# Antibody mutations against a Haloarcula STAS/SEC14 domain-containing protein

Target, a STAS/SEC14 domain-containing protein from unclassified Haloarcula: MSATESVQNWDVRIEDNTVVVELPENIKFDQQTGEKINQQFFVATGQTHVESVLTLLRVEEPLSSGLFEEVKRGANKAAVDGATRWAIYFQEKIKGMAFESNIEGLETKVFENEQRARDWVY

Starting antibody Fv (heavy H:, light L:, each numbered sequentially): VH: QVQLQESGPGLVKPSETLSLTCTVSGGSISYKYWTWIRQPPGKGLEWIGYIFFTGDTRYNPSLKSRVTISVDTSKSQFSLKLSSVTAADTAVYYCATIDISSVGYKPAMDVWGHGTTVTVSS VL: DIQMTQSPSSVSASVGDRVTITCRASQGIRNRLAWYQQKPGKAPKLLIYAASKLQSGVPSRFSGSGSGTDFTLTISSLQPEDFATYYCQQNMRGLTTFGQGTKVEIK

Structure prediction before any mutation:
């Protein structure tokens, strides 16, 4: 395993009209990782059929303050591109609420149940 | 703060392609939407489209078949091409930015160029 | 497409008057509305974004309100330098449209 090539375990994908950002339990969710996610996120929200965003926030590590600047930039991009809803599935309520507090310009909602989050944005 | 200046021919013949350049100075082109707007004499503002700094574009549906917006990051320039022009395309053309690099939600064109007049005439 | 209709098309008012301009969207646009001021021969200038947030450097006599489909720009005490045409602008679903403009003239 090379030190520079082995560590992407997060995912950005489009499911129907929704950009899904999947953030696994073992991610170090810092500003640098947030910047890399945003590179893919910006392309995804740019697609004209996209109407919503879903974050699967499974992260076990503390969320860094530098990460939240990238969340704000992602939210600004999604809003300008025309997305209207952002659902956040959380495993820990405090992290879900902290994530949500950094999103402006979209209707946001946090969920402790993944299927309910999906039902709200699909 | 960035500064914008439009440039290009002031007179274009019908059926030809209008080509304009916006030169960006005094700041970074990153994390910005680069937007073209026009204003026919005595009339209101019409959005033409934008390009995000990574290359993603959106165009006004009424113009989409005739519009190309591009960016040259090495020259800090972005451009507008409008094909098959008629007298209806006579207008002042502005470039402007939407900046998502800040932490606040601002989905609006906060910096504008001075405008350049393009006349379509035989 | 979301159409933006401004009213009135023009208003004649005196220095010190309260001036109100409305903008109506054909569909709900939440708070995705901006107001611009344009003086003759000049580029538009951003006044208000997100329906009610004042752009840096804009005098506090300007204010914006509304959400959904109905929005208002208010100039609480008109000044001589406020002669201009005012435009609302929406960008719901990634497409931008402007209102047709409201010309404010000093009486």
């Amino acid at each position: 395993m090379s030190a520079t090539e082995s560590v992407q375990n997060w995912d950005v994908r489009i499911e129907d009209n929704t950009v899904v950002v999947e953030l696994p339990e073992n991610i170090k969710f810092d500003q640098q990782t947030g910047e890399k996610i945003n590179q893919q996120f910006f392309v995804a929200t740019g697609q004209t059929h996209v109407e919503s965003v879903l974050t699967l926030l499974r992260v076990e590590e503390p969320l860094s303050s530098g990460l939240f600047e990238e969340v704000k930039r992602g939210a600004n991009k999604a809003a300008v591109d025309g997305a209207t809803r952002w659902a956040i599935y959380f495993q820990e309520k405090i992290k879900g609420m902290a994530f949500e507090s950094n999103i402006e310009g979209l209707e946001t909602k946090v969920f402790e149940n993944e299927q309910r989050a999906r039902d709200w944005v699909y | 703060q960035v500064q914008l200046q439009e440039s290009g021919p002031g007179l274009v013949k019908p059926s030809e392609t209008l080509s304009l350049t916006c030169t960006v100075s005094g700041g970074s082109i990153s994390y910005k939407y680069w937007t073209w707007i026009r204003q026919p004499p005595g009339k209101g503002l019409e959005w033409i489209g934008y390009i995000f700094f990574t290359g993603d574009t959106r165009y006004n549906p009424s113009l989409k078949s005739r519009v190309t917006i591009s960016v040259d990051t090495s020259k800090s320039q972005f451009s507008l091409k409008l094909s098959s022009v008629t007298a209806a395309d006579t207008a002042v053309y502005y470039c402007a930015t939407i900046d998502i690099s800040s932490v606040g939600y601002k989905p609006a064109m906060d910096v504008w160029g001075h405008g350049t007049t393009v006349t379509v005439s035989s | 497409d979301i159409q933006m209709t401004q009213s009135p098309s023009s208003v004649s008012a005196s220095v010190g008057d309260r001036v109100t301009i409305t903008c109506r969207a054909s569909q709900g646009i939440r708070n995705r509305l901006a107001w611009y001021q344009q003086k003759p021969g000049k580029a538009p200038k951003l006044l208000i974004y997100a329906a009610s947030k004042l752009q840096s450097g804009v005098p506090s006599r300007f204010s914006g309100s509304g959400s959904g489909t109905d929005f208002t720009l208010t100039i609480s005490s008109l000044q001589p330098e406020d002669f201009a045409t005012y435009y609302c602008q929406q960008n719901m679903r990634g497409l931008t449209t402007f209102g047709q403009g409201t010309k404010v003239e000093i009486k």

All structures and outcomes are computed predictions, untested by experiment.

## H:Y105F

Problem: What does removing this CDR-H3 hydroxyl do?

Solution: The calculation favors the mutant, which becomes the baseline. H:Phe105 keeps the tyrosine's packing against target Ala79, Glu104 and Gly105, suggesting that the ring suffices. The contacts leave the gain unexplained.

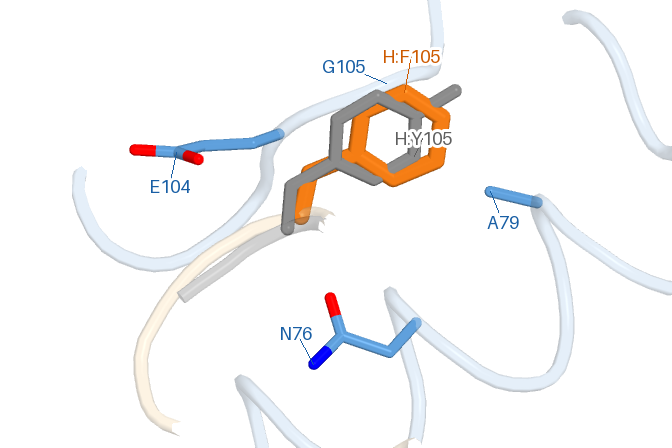
H:Y105F near target Ala79, Glu104 and Gly105, with the old side chain gray, the new orange and target residues blue. Throughout, dashed lines are the polar contacts of just the one model drawn; the text goes by what most predictions agree on, which may be fewer bonds.

## H:Y33N and H:F52R

Problem: Can polar residues replace these CDR-H1 and CDR-H2 rings?

Solution: The mutant is far inferior by the score and cannot be placed reliably. In the baseline, H:Tyr33 packs against target Lys77 and Val80 and hydrogen-bonds to Asp81 and the Lys77 backbone, while H:Phe52 covers Phe42 and Lys77. Arginine might also repel that lysine.

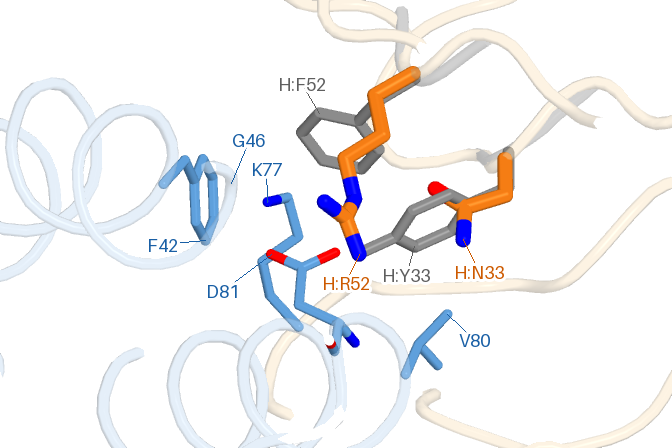
H:Y33N and H:F52R, overlaid on the baseline pose, near target Phe42, Lys77 and Asp81.

## H:Y33H and H:I98Y

Problem: How does a smaller CDR-H1 ring fare alongside a new CDR-H3 ring?

Solution: The modelled interaction gets weaker. H:His33 retains most of tyrosine's contacts but loses the bond to target Lys77's backbone. H:Tyr98 packs more fully against Val80, evidently without rescuing the pair.

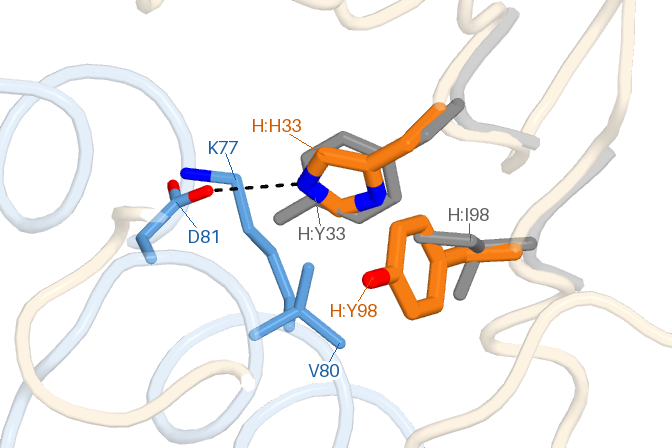
H:Y33H and H:I98Y near target Lys77, Val80 and Asp81.

## H:Y50L and L:N91I

Problem: Do aliphatic residues suit these CDR-H2 and CDR-L3 positions?

Solution: The calculation disfavors them. H:Leu50 cannot make tyrosine's hydrogen bond to target Asp81, and H:Arg58 loses contacts there too. L:Ile91, like the asparagine, only grazes Val80.

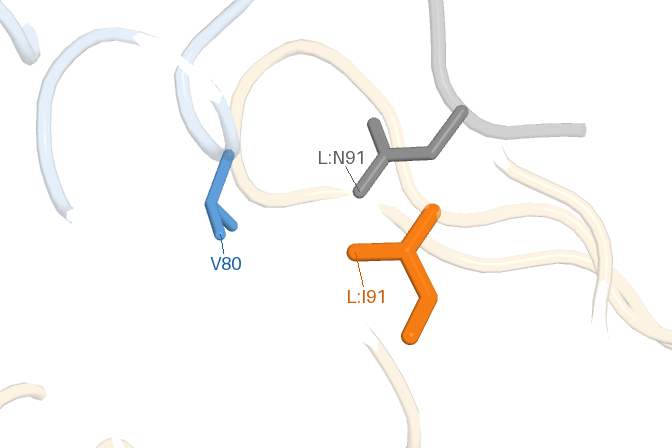
L:N91I beside target Val80.

## H:Y50N and H:D56Y

Problem: What follows from these two CDR-H2 mutations?

Solution: This mutant is inferior by the score. H:Asn50 loses the bond to target Asp81, probably being too short. H:Tyr56 trades a salt bridge with Lys77 for packing and a backbone bond at Gly46.

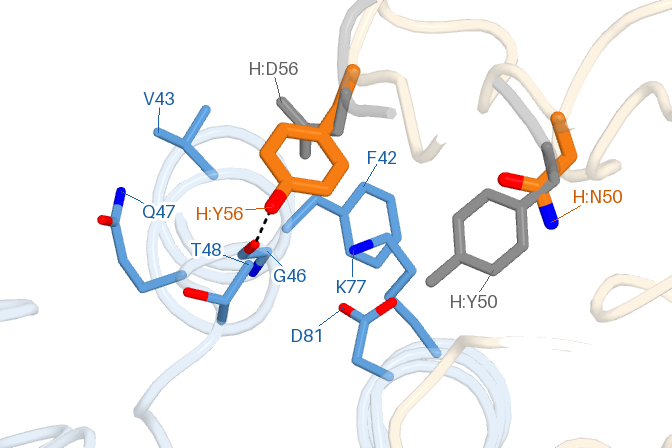
H:Y50N and H:D56Y near target Gly46, Lys77 and Asp81.

## H:Y31R and H:I100A

Problem: What if CDR-H1 gains a charge while a CDR-H3 side chain shrinks?

Solution: The modelled interaction gets much weaker. H:Arg31 still touches target Phe42 and pairs with Glu70, but sits near positive Arg73. H:Ala100 largely gives up isoleucine's packing on Phe42, Asn76 and Lys77. Either could be responsible.

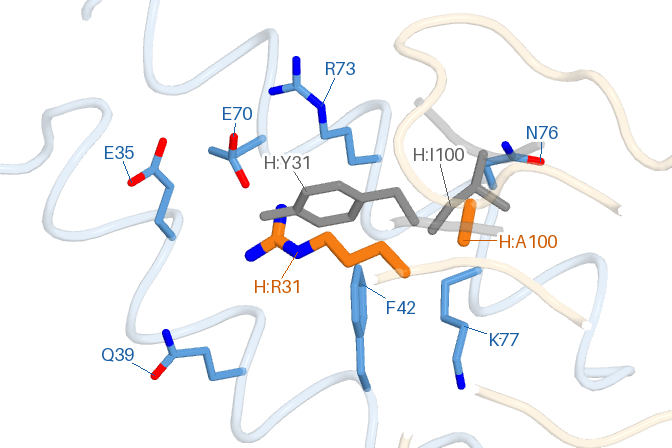
H:Y31R and H:I100A near target Phe42, Glu70, Arg73 and Asn76.

## H:P107L and L:R93P

Problem: How does removing a CDR-H3 proline and adding one in CDR-L3 compare?

Solution: The score is essentially unchanged, so the baseline stays. H:Leu107 packs more against target Val80, while L:Pro93 exchanges a Glu51 salt bridge for contact with Gly82. Gains and losses may cancel.

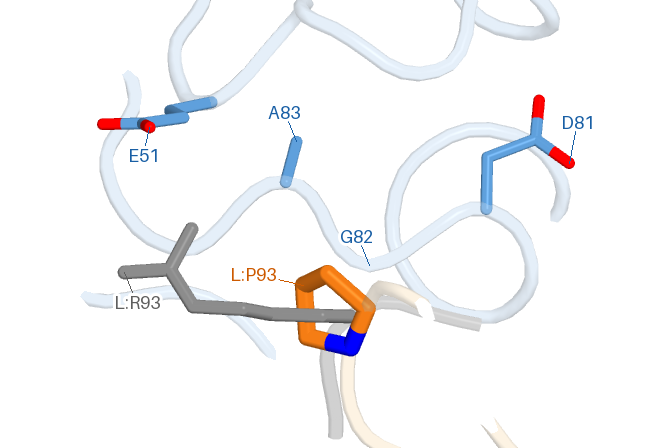
L:R93P near target Glu51 and Gly82.

## L:R30I

Problem: Can isoleucine replace this CDR-L1 arginine?

Solution: The calculation has no preference, and the mutation is set aside. Contact with target Glu107 and a bond to the Thr84 backbone give way to nonpolar packing on Leu106, apparently an even trade.

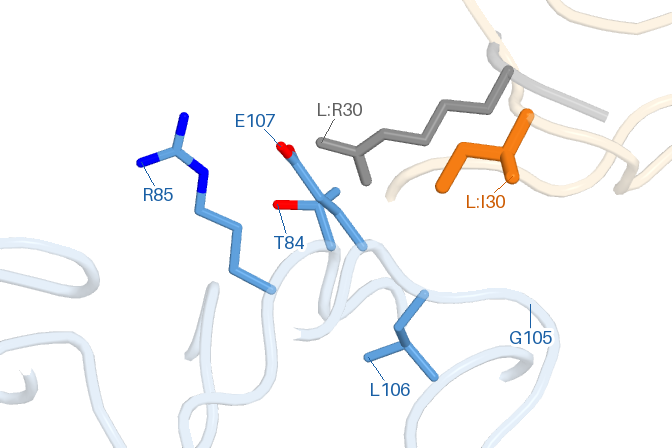
L:R30I near target Thr84, Leu106 and Glu107.

## H:F52D and H:V103P

Problem: What do an acid in CDR-H2 and a proline in CDR-H3 bring?

Solution: The modelled interaction gets stronger, making this the baseline. H:Asp52 swaps ring packing for a salt bridge to target Lys77, despite negative Asp81 nearby. H:Phe53 and H:Thr54 take up packing on Lys77 and Phe42, respectively. H:Pro103, like valine, only brushes Glu69 but may stiffen the loop. Neither mutation is isolated.

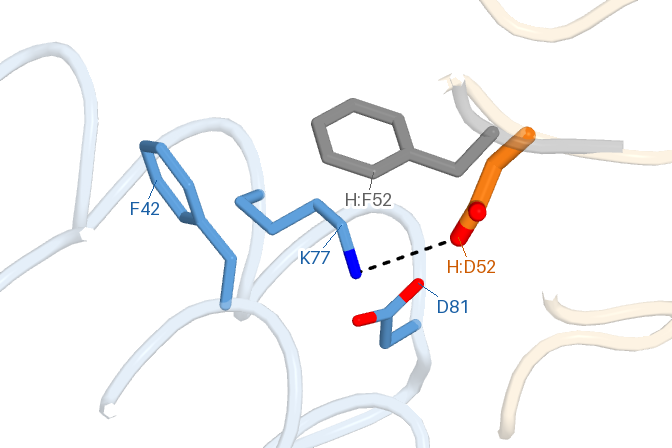
H:F52D near target Phe42, Lys77 and Asp81.

## H:Y33H and H:Y50K

Problem: Can histidine and lysine replace these CDR-H1 and CDR-H2 tyrosines?

Solution: The mutant is strongly disfavored by the calculation, which finds no dependable binding mode. H:Tyr33 anchors the baseline at target Lys77, Val80 and Asp81, while H:Tyr50 only skims the latter two. Lysine might crowd positive charge near Lys77.

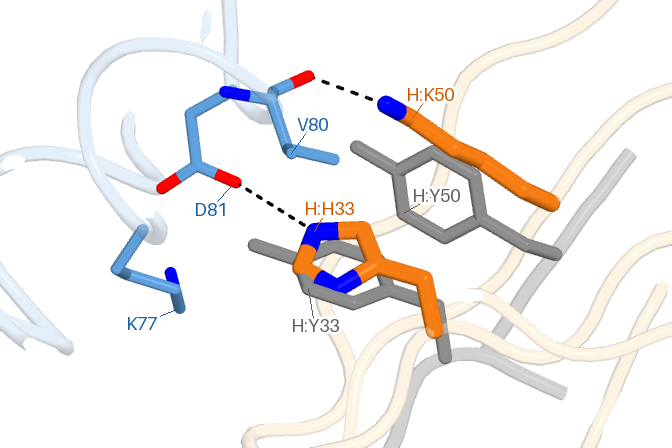
H:Y33H and H:Y50K near target Lys77, Val80 and Asp81.

## L:R32E and L:M92F

Problem: What comes of reversing a CDR-L1 charge and adding a CDR-L3 ring?

Solution: The two designs score alike, and the baseline stands. L:Glu32 loses arginine's bonds to the backbone of target Ala79, Ala83 and Gly105, while L:Phe92 keeps methionine's contact with Thr84. New backbone bonds from L:Arg30 and L:Arg93 may compensate.

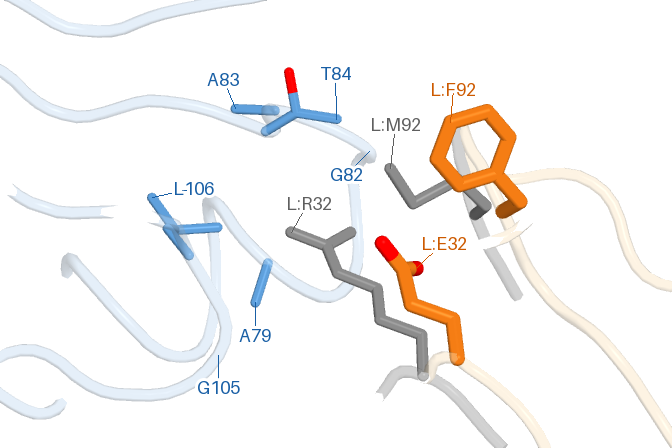
L:R32E and L:M92F near target Ala79, Thr84 and Gly105.

## H:D56S and L:R30I

Problem: How does removing charges from both CDR-H2 and CDR-L1 fare?

Solution: The mutant is superior by the score and becomes the baseline. H:Ser56, like the aspartate, scarcely meets the target. L:Ile30 trades a salt bridge with target Glu107 for packing on Leu106, and H:Pro103 gains contacts with Lys72 and Asn76. L:R30I alone was neutral earlier, so the gain may depend on serine or the changed background.

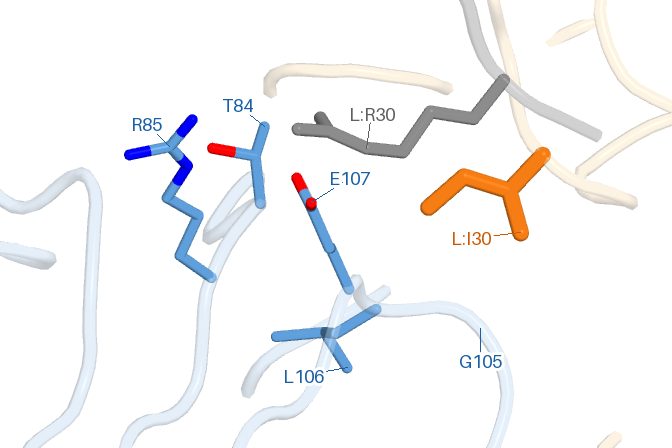
L:R30I near target Leu106 and Glu107.

## H:F105G and L:R32E

Problem: What if the CDR-L1 charge reversal accompanies a glycine in CDR-H3?

Solution: The calculation disfavors the pair. H:Gly105 gains a backbone bond to target Asn76 but loses the ring's packing. L:Glu32 abandons bonds to Ala79 and Gly105 for contact with Gly82 and Thr84. Since L:R32E was tolerated with another partner, the missing ring is the likelier cause.

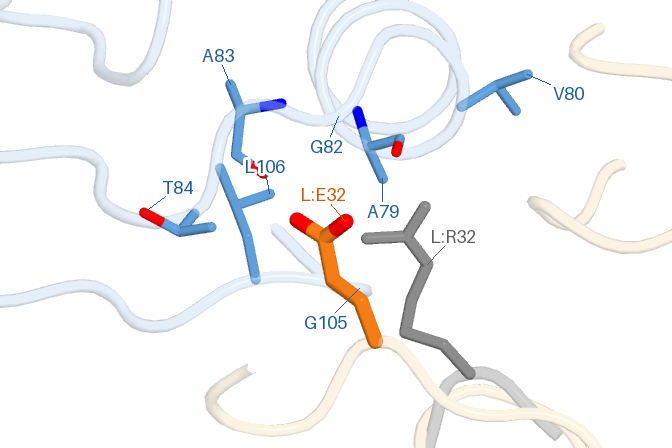
L:R32E near target Ala79, Gly82, Thr84 and Gly105.

## H:F53I and H:P103A

Problem: Are smaller nonpolar residues enough at these CDR-H2 and CDR-H3 positions?

Solution: The modelled interaction weakens. H:Ile53 preserves packing on target Phe42 and Lys77, but H:Ala103 loses proline's contacts with Glu69, Lys72 and Asn76. H:Ser101 also releases Arg73, hinting at a looser loop.

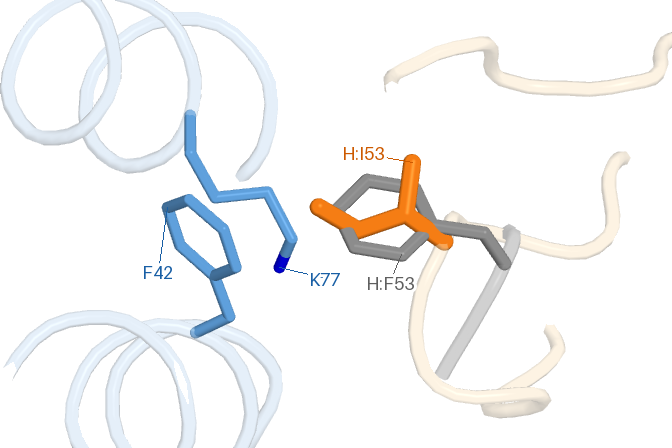
H:F53I near target Phe42 and Lys77.

## H:Y33I and H:S102E

Problem: What do isoleucine in CDR-H1 and glutamate in CDR-H3 do?

Solution: By the score, the mutant is inferior. H:Ile33 keeps only target Val80, lacking a hydroxyl for hydrogen bonding, although H:Tyr50 now bonds to Asp81. H:Glu102 exchanges marginal contact with Asn76 for marginal contact with Arg73.

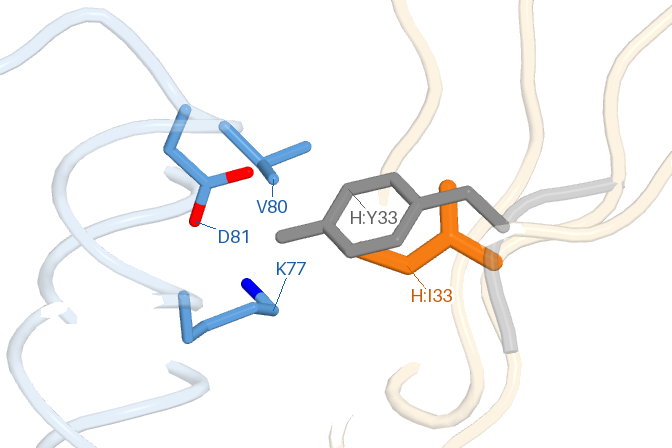
H:Y33I near target Lys77, Val80 and Asp81.

## H:Y31G and H:I100V

Problem: What happens when these CDR-H1 and CDR-H3 side chains are trimmed?

Solution: The modelled interaction holds about steady, and the baseline remains. H:Gly31 loses target Phe42, while H:Val100 keeps isoleucine's packing on Asn76 and Lys77. The ring seems dispensable in this pairing.

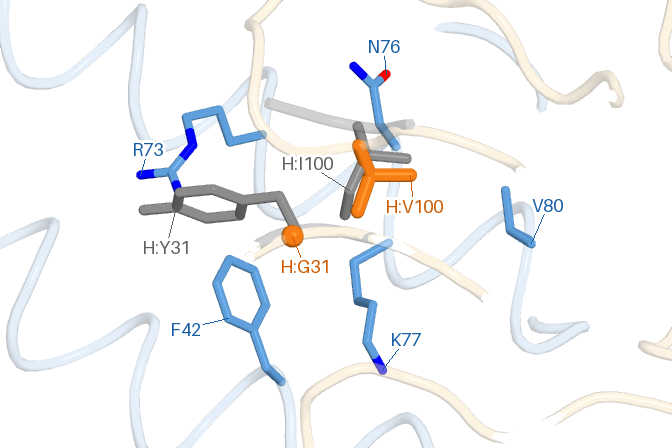
H:Y31G and H:I100V near target Phe42, Asn76 and Lys77.

## L:I30L

Problem: Does side-chain branching matter at this CDR-L1 position?

Solution: The calculation rates both about equally, so isoleucine stays. Either isomer packs against target Leu106.

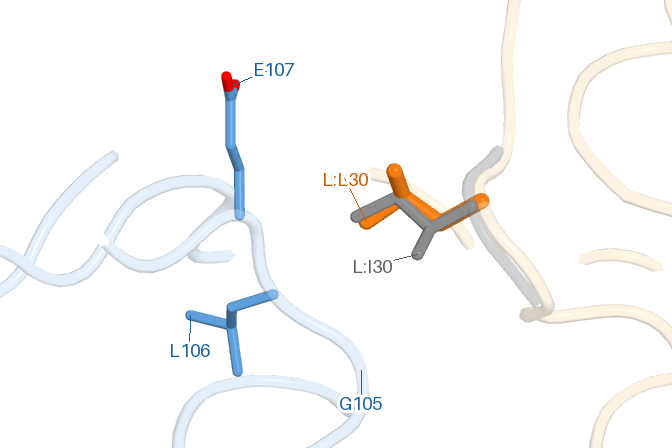
L:I30L beside target Leu106.

## The final design

The best design carries H:F52D, H:D56S, H:V103P, H:Y105F and L:R30I. It is far superior to the start by the score, with a confidently predicted interface.

Final sequence: VH: QVQLQESGPGLVKPSETLSLTCTVSGGSISYKYWTWIRQPPGKGLEWIGYIDFTGSTRYNPSLKSRVTISVDTSKSQFSLKLSSVTAADTAVYYCATIDISSPGFKPAMDVWGHGTTVTVSS VL: DIQMTQSPSSVSASVGDRVTITCRASQGIINRLAWYQQKPGKAPKLLIYAASKLQSGVPSRFSGSGSGTDFTLTISSLQPEDFATYYCQQNMRGLTTFGQGTKVEIK

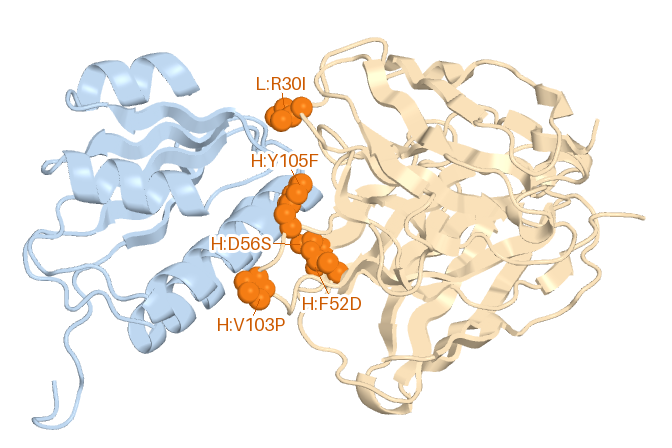
The final complex, target pale blue and binder pale orange, with mutated side chains as orange spheres.

## What this target wants

The predictions favor a binder centered on the target helix bearing Asn76, Lys77, Val80 and Asp81. Most mutations come in pairs, so individual preferences are inferences.

H:Tyr33 supplies both packing and hydrogen bonds there, with H:Tyr50 alongside; every mutant replacing either is disfavored. Target Lys77 appears to suit an acid at H:52, with H:Phe53 and H:Thr54 covering Phe42, and a small neutral residue fits H:56.

In CDR-H3, the predictions favor isoleucine or valine at H:100, proline at H:103, backbone bonds to target Asn76, and phenylalanine at H:105 against Ala79, Glu104 and Gly105. The light chain is more forgiving: L:30 accepts isoleucine or leucine against target Leu106, and the backbone bonds from L:Arg32 can sometimes be replaced.

The predictions argue against stripping H:100 or H:105 down to alanine or glycine, and against adding positive charge near target Arg73 or Lys77.